# Mutating a minibinder against a PPOX class F420-dependent oxidoreductase

The target is a PPOX class F420-dependent oxidoreductase from a Chloroflexota bacterium: MTASAIPVRLTEAMLVDLVTFRGNGTPVHTPVLSTPRGATLLVRTHHTAGKLKRIRQRPVVEVAPCDGRGRLIGPARPGTARILPASETDECLDLLHARHGLIGRLATVLRHVRGMRDVIIEVSAS

The starting design is a minibinder of 73 residues: MPFSFLSPRIYRILARASRPVLRELEEYAREHGEAAAARALYFALAQVNEDDEDDDSELAREFKELAREYAPP

The site has two parts. A target helix presents the hydrophobic L102, I103, L106, A107, V109, L110 and V113, and all four binder helices help to cover it. Nearby lies a polar region where the target's K51, R54 and R114 meet an acidic loop that follows binder helix 3. All structures and outcomes here are computed rather than measured, so read every effect on binding as a prediction.

## L41Y

We begin with the starting design as the current lead. Its L41, in helix 3, only grazes target L106 and L110. When it comes to L41Y, predicted binding stays about where it was. The tyrosine rests against L110, but binder L14 loses both target leucines, so one contact may simply replace others.

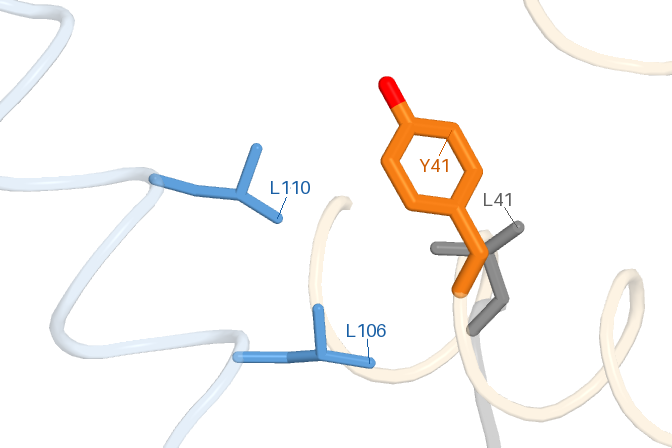
L41Y beside target L106 and L110, with the old side chain gray, the new one orange and target residues blue. Here and below, any dashes link polar atoms that lie close in one sampled model; the description keeps to bonds found in a majority of the models.

## Q47F

Binder Q47, in helix 3, hydrogen-bonds to the target backbone at P31 and L33 and lies against V32 and L33. The computed effect of Q47F is roughly neutral. The ring meets target L15, L33 and I103, and this hydrophobic packing probably offsets the lost hydrogen bonds.

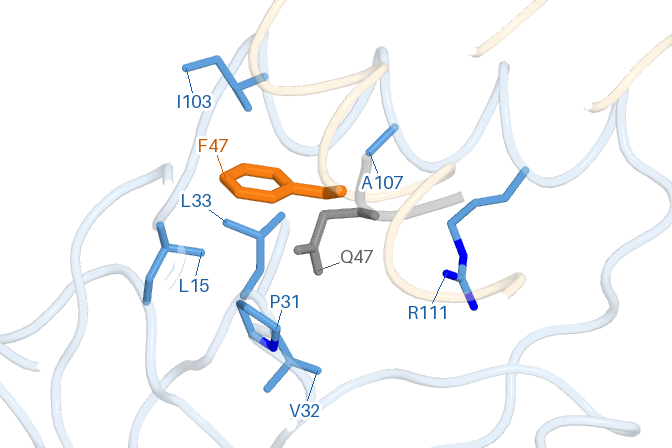
Q47F among target L15, P31, V32, L33 and I103.

## D54N

D54, in the binder's acidic loop, has no lasting contact with the target. The D54N variant, set against the current lead, is predicted to bind about equally well. Asparagine finds no partner either, suggesting that this charge contributes little.

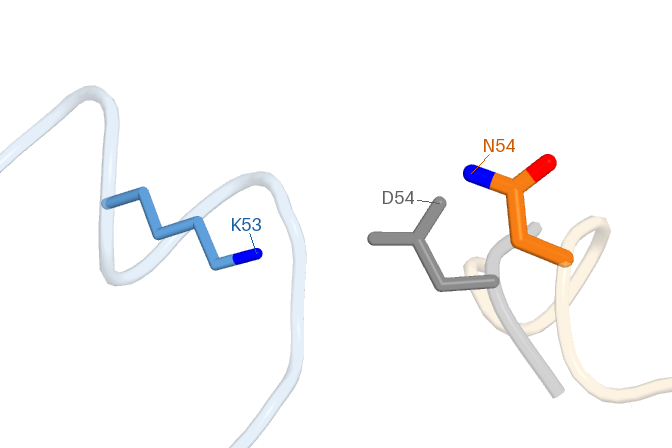
D54N shown with target K53.

## L59E

L59, in binder helix 4, leans on target R114. Put simply, L59E should leave the binder sticking much as before. The glutamate only brushes target V113 and R114, and forms no salt bridge despite the nearby positive charge.

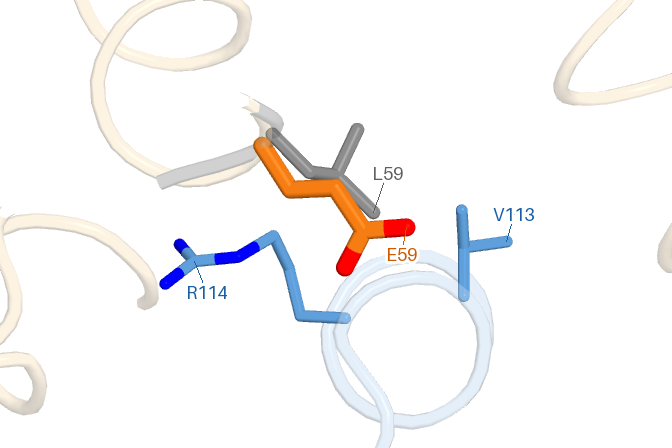
L59E beside target V113 and R114.

## E50H

E50, in the binder's loop, forms a salt bridge with target K51. With E50H, modelled binding hardly moves. Histidine gives up the bridge and lies against target P31, while binder D51 gains a hydrogen bond to target T45 and loses its bridge to R54. These changes plausibly cancel.

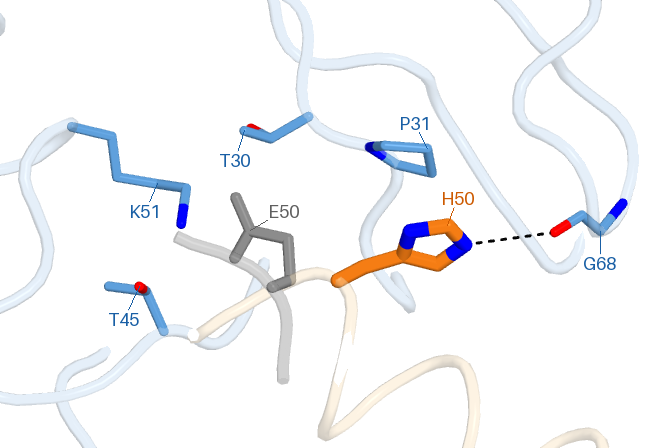
E50H with target P31, T45 and K51.

## E50Y

Here a tyrosine replaces the same glutamate, the partner of target K51. The predicted effect is again about neutral. This ring also settles on target P31, and binder D51 trades R54 for the target's T45 and H46, which may compensate. The current lead keeps E50.

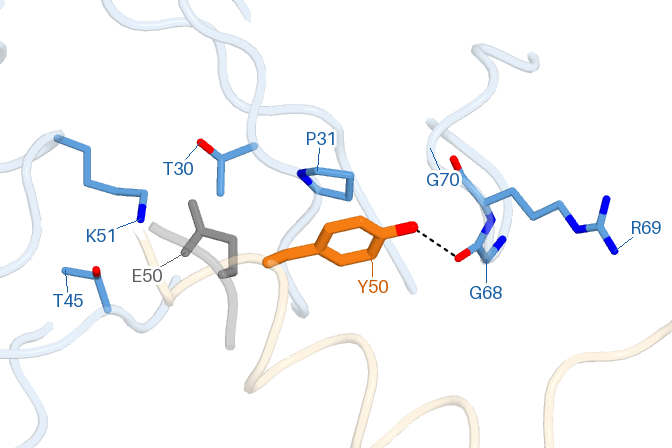
E50Y with target P31, T45, K51 and R69.

## A60E

A60, in binder helix 4, scarcely reaches target R114. The A60E variant is computed to be roughly the equal of the current lead. Glutamate does form a salt bridge with R114, but binder D51 loses its bridge to target K51, and Q47 loses target P31 and V32. The local gain seems to be spent elsewhere.

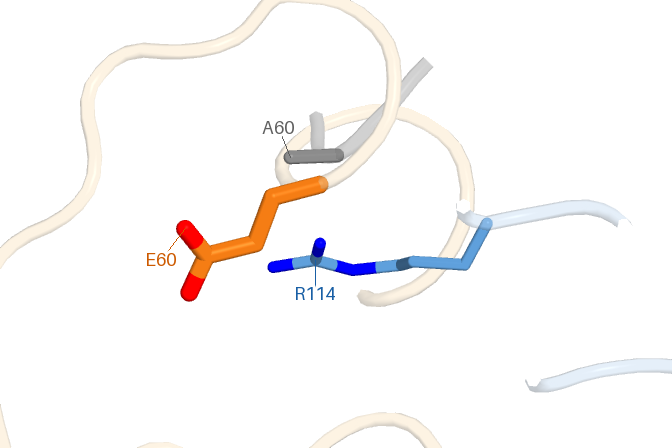
A60E beside target R114.

## V21A

V21, in binder helix 2, sits against target L106 and V109. V21A is expected to leave the binder holding about as tightly as before. Alanine hardly reaches either residue, but binder L25 and S18 still cover them, which may explain the tolerance.

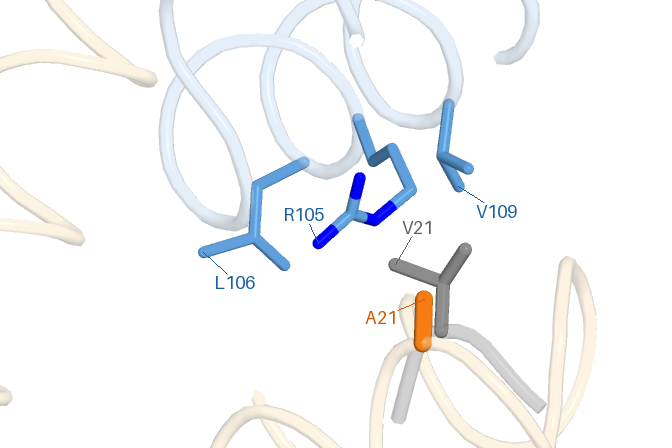
V21A with target R105, L106 and V109.

## D52S

D52, in the binder's loop, makes a salt bridge with target R114. Now, when it comes to D52S, predicted binding gets better, and this variant becomes the current lead.

Serine itself only skims target H46 and R114, but the backbone of binder E50 gains a hydrogen bond to H46. The old bridge may have been dispensable, since binder D55 also pairs with R114. A small neutral residue could ease repulsion within this very acidic loop and let it sit better against the target.

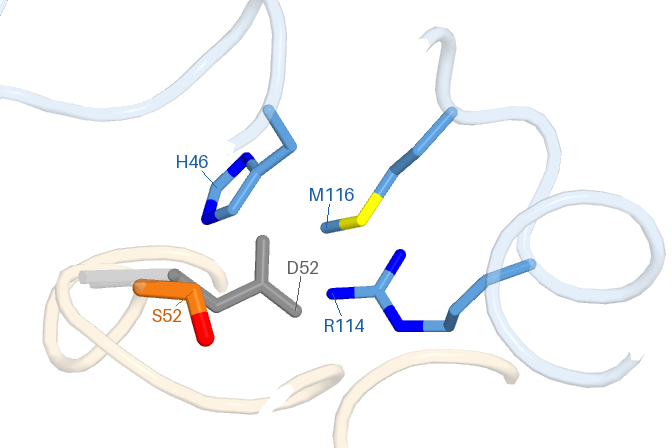
D52S with target H46, R114 and M116.

## V48M

In the new lead, V48 of helix 3 nestles against target L110, R111 and R114. The computed effect of V48M is strongly unfavorable. Methionine touches the same residues, while binder N49 gains a hydrogen bond to R114 and binder L14 loses L110. The contacts alone don't explain so large a drop, though a longer side chain may crowd a space that suits valine.

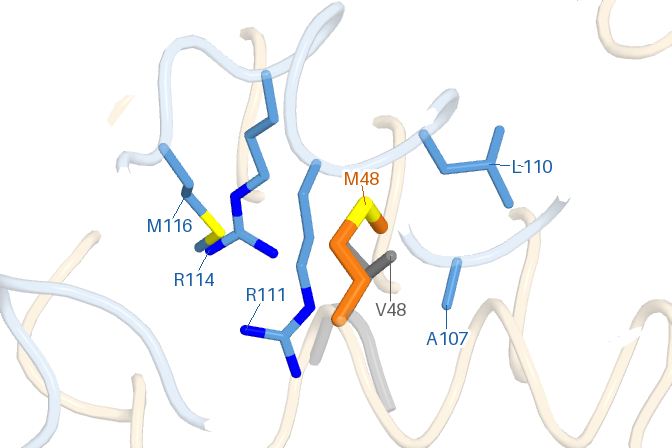
V48M among target L110, R111, R114 and M116.

## P73R

P73, the binder's last residue, hydrogen-bonds through its backbone to target R69. Set against the current lead, P73R is predicted to be a comparable binder. The arginine makes only glancing contact with R69, so the lost bond was probably worth little.

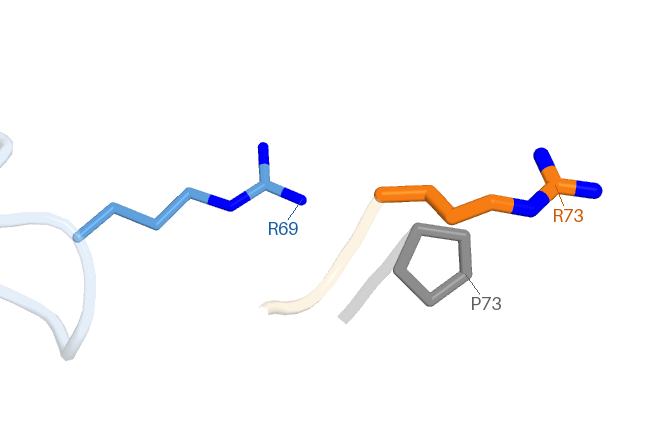
P73R beside target R69.

## P73Y

This mutation puts an aromatic ring in place of the same proline, next to target R69. Put simply, the modelled grip is much as before. Tyrosine also hardly engages R69, consistent with a chain end that contributes little.

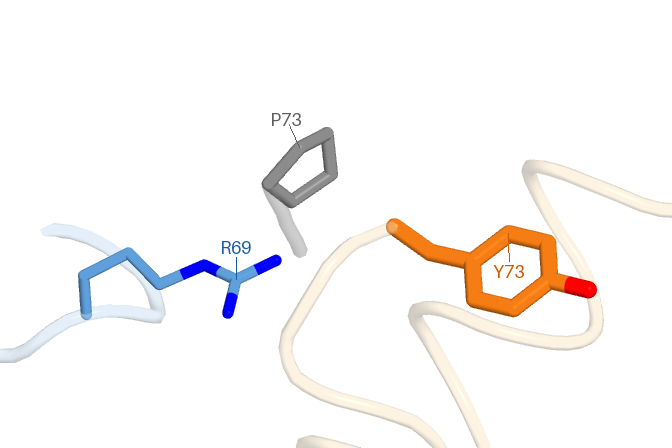
P73Y beside target R69, with the old binder laid onto the new pose.

## E50F

In the current lead, E50 pairs with target K51, hydrogen-bonds to T45 and bonds through its backbone to H46. With E50F, predicted binding stays about level. Phenylalanine lies against target P31, G68 and R69, and binder D51 picks up T45. That apparently balances the loss of the glutamate's bonds and of those from binder Q47 to the target backbone.

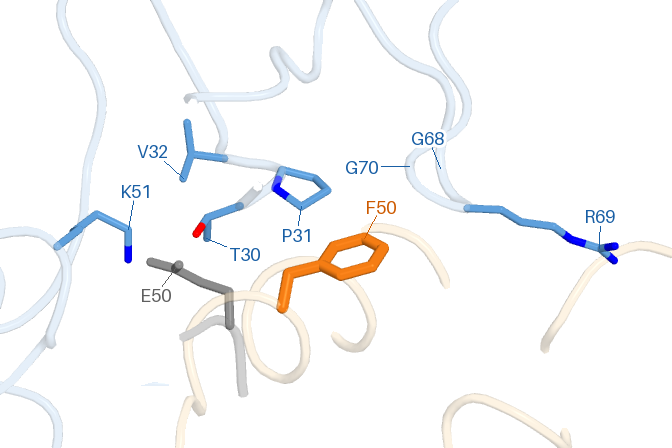
E50F with target P31, K51, G68 and R69.

## A44E

A44, in binder helix 3, faces target L106 and A107. The predicted effect of A44E is highly unfavorable. Glutamate keeps those neighbors, but binder L14, L25 and A40 lose target L110, L106 and I103, respectively. Most likely, burying a charge here is costly and the extra bulk pries the helices apart.

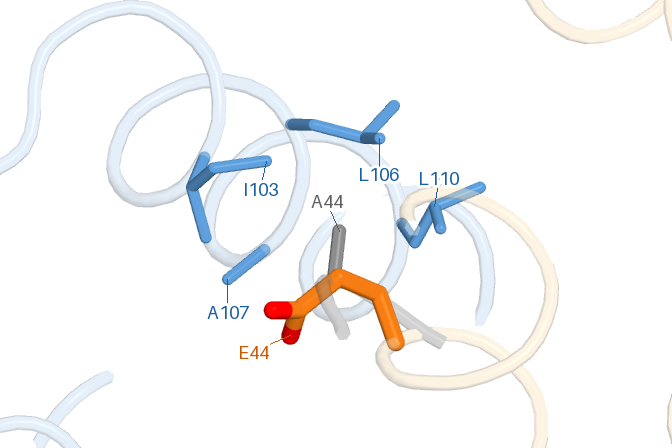
A44E among target I103, L106, A107 and L110.

## E50Y again

Tyrosine now replaces E50 in the lead carrying S52, where the glutamate engages target T45, H46 and K51. This variant, set against the current lead, is a weaker predicted binder. The tyrosine contacts target P31 and hydrogen-bonds to the backbone of R69, while binder D51 gains target T45 but loses T30 and A49.

The same mutation was neutral earlier, so its effect appears to depend on the rest of the loop. Losing glutamate can't be the whole reason, since phenylalanine is tolerated. Perhaps the hydroxyl draws the loop into a poorer position.

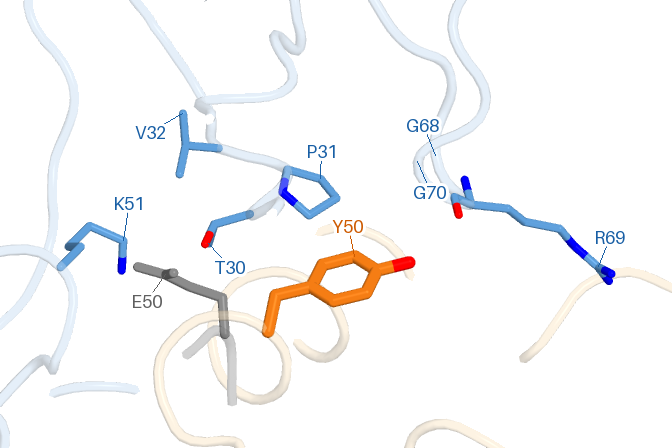
E50Y with target T30, P31, K51 and R69.

## F43I

F43, in binder helix 3, touches target M14, G68 and I103. Put simply, F43I is predicted to make the binder stick more tightly, and it joins D52S in the current lead.

Isoleucine retains only I103, while binder E50 gains a salt bridge with target R111. The smaller hydrophobic side chain may let helix 3 and the following loop seat more comfortably, even though it touches less of the target itself.

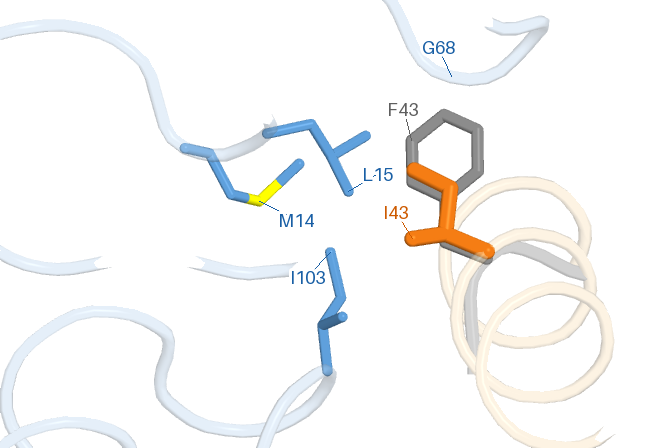
F43I among target M14, L15, G68 and I103.

## E53Y

E53, in the binder's loop, forms a salt bridge with target R22. As for E53Y, computed binding stays roughly where it was. Tyrosine merely grazes target G50, and binder E50 loses its packing against H46. The bridge to R22 therefore looks optional.

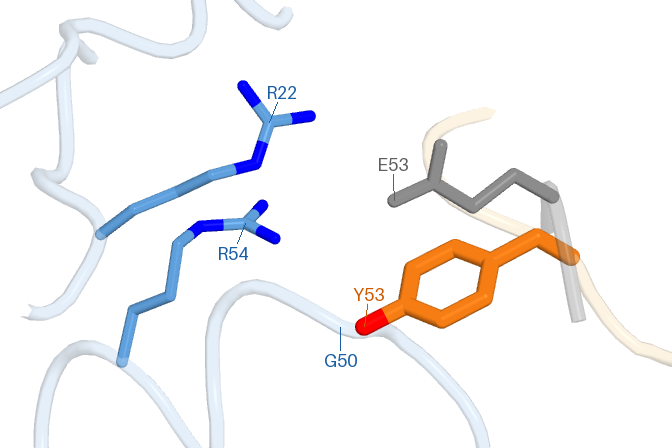
E53Y with target R22, G50 and R54.

## V48L

Leucine adds one carbon to binder V48, which still meets target L110, R111 and R114. The modelled effect is unfavorable. Leucine keeps these partners, but binder L14 and F63 both lose L110. As with methionine, added length seems to disturb the surrounding packing.

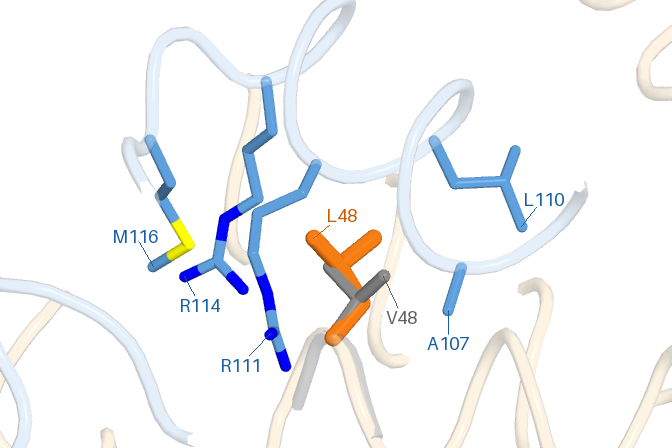
V48L among target A107, L110, R111 and R114.

## D51Y

Binder D51 tucks against target T30, A49 and G50, hydrogen-bonds to the backbone of G50 and K51, and forms salt bridges with K51 and R54. Set against the current lead, D51Y is predicted to be a far weaker binder.

Tyrosine lies against target T45, H46 and K51 with none of those polar bonds, and binder E50 loses H46. Aspartate probably caps the start of a target helix while pairing with its basic side chains, a job that a large neutral ring cannot do.

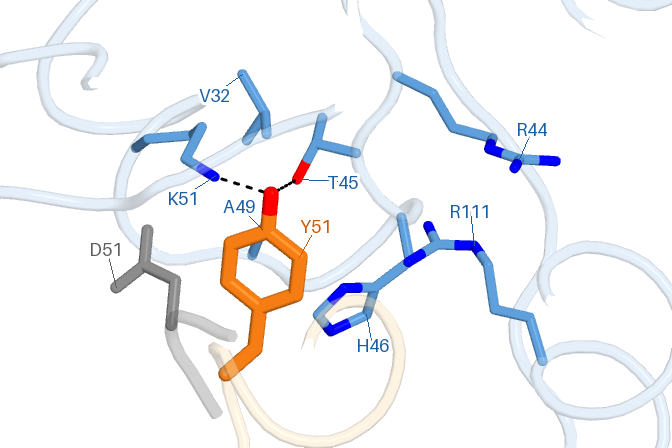
D51Y with target T45, H46, A49 and K51.

## The final design

The best design overall carries F43I and D52S, and is predicted to bind far better than the start: MPFSFLSPRIYRILARASRPVLRELEEYAREHGEAAAARALYIALAQVNEDSEDDDSELAREFKELAREYAPP

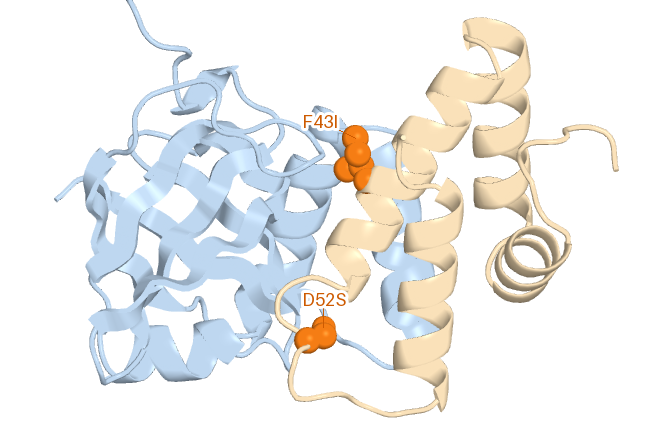
The final complex, with the target pale blue, the binder pale orange and the side chains changed by F43I and D52S as orange spheres.

## What this target wants

The predictions favor a close-fitting hydrophobic face over the target helix from L102 to V113, built from binder residues including L14, L25, A40, I43, A44, V48 and F63. Its center prefers compact side chains: isoleucine over phenylalanine at 43, alanine over glutamate at 44, and valine over leucine or methionine at 48.

In the binder's loop, they favor aspartate at 51, facing the target's backbone at G50 and K51 and the charges of K51 and R54, with serine over aspartate at 52. Glutamate suits position 50, although some rings are tolerated there.

Binder positions 21, 41, 47, 53, 54, 59, 60 and 73 accept the substitutions tried, with no clear predicted gain. The models argue against a bulky charged residue at 44, extra length at 48, an aromatic ring at 51, and tyrosine at 50 once S52 is present.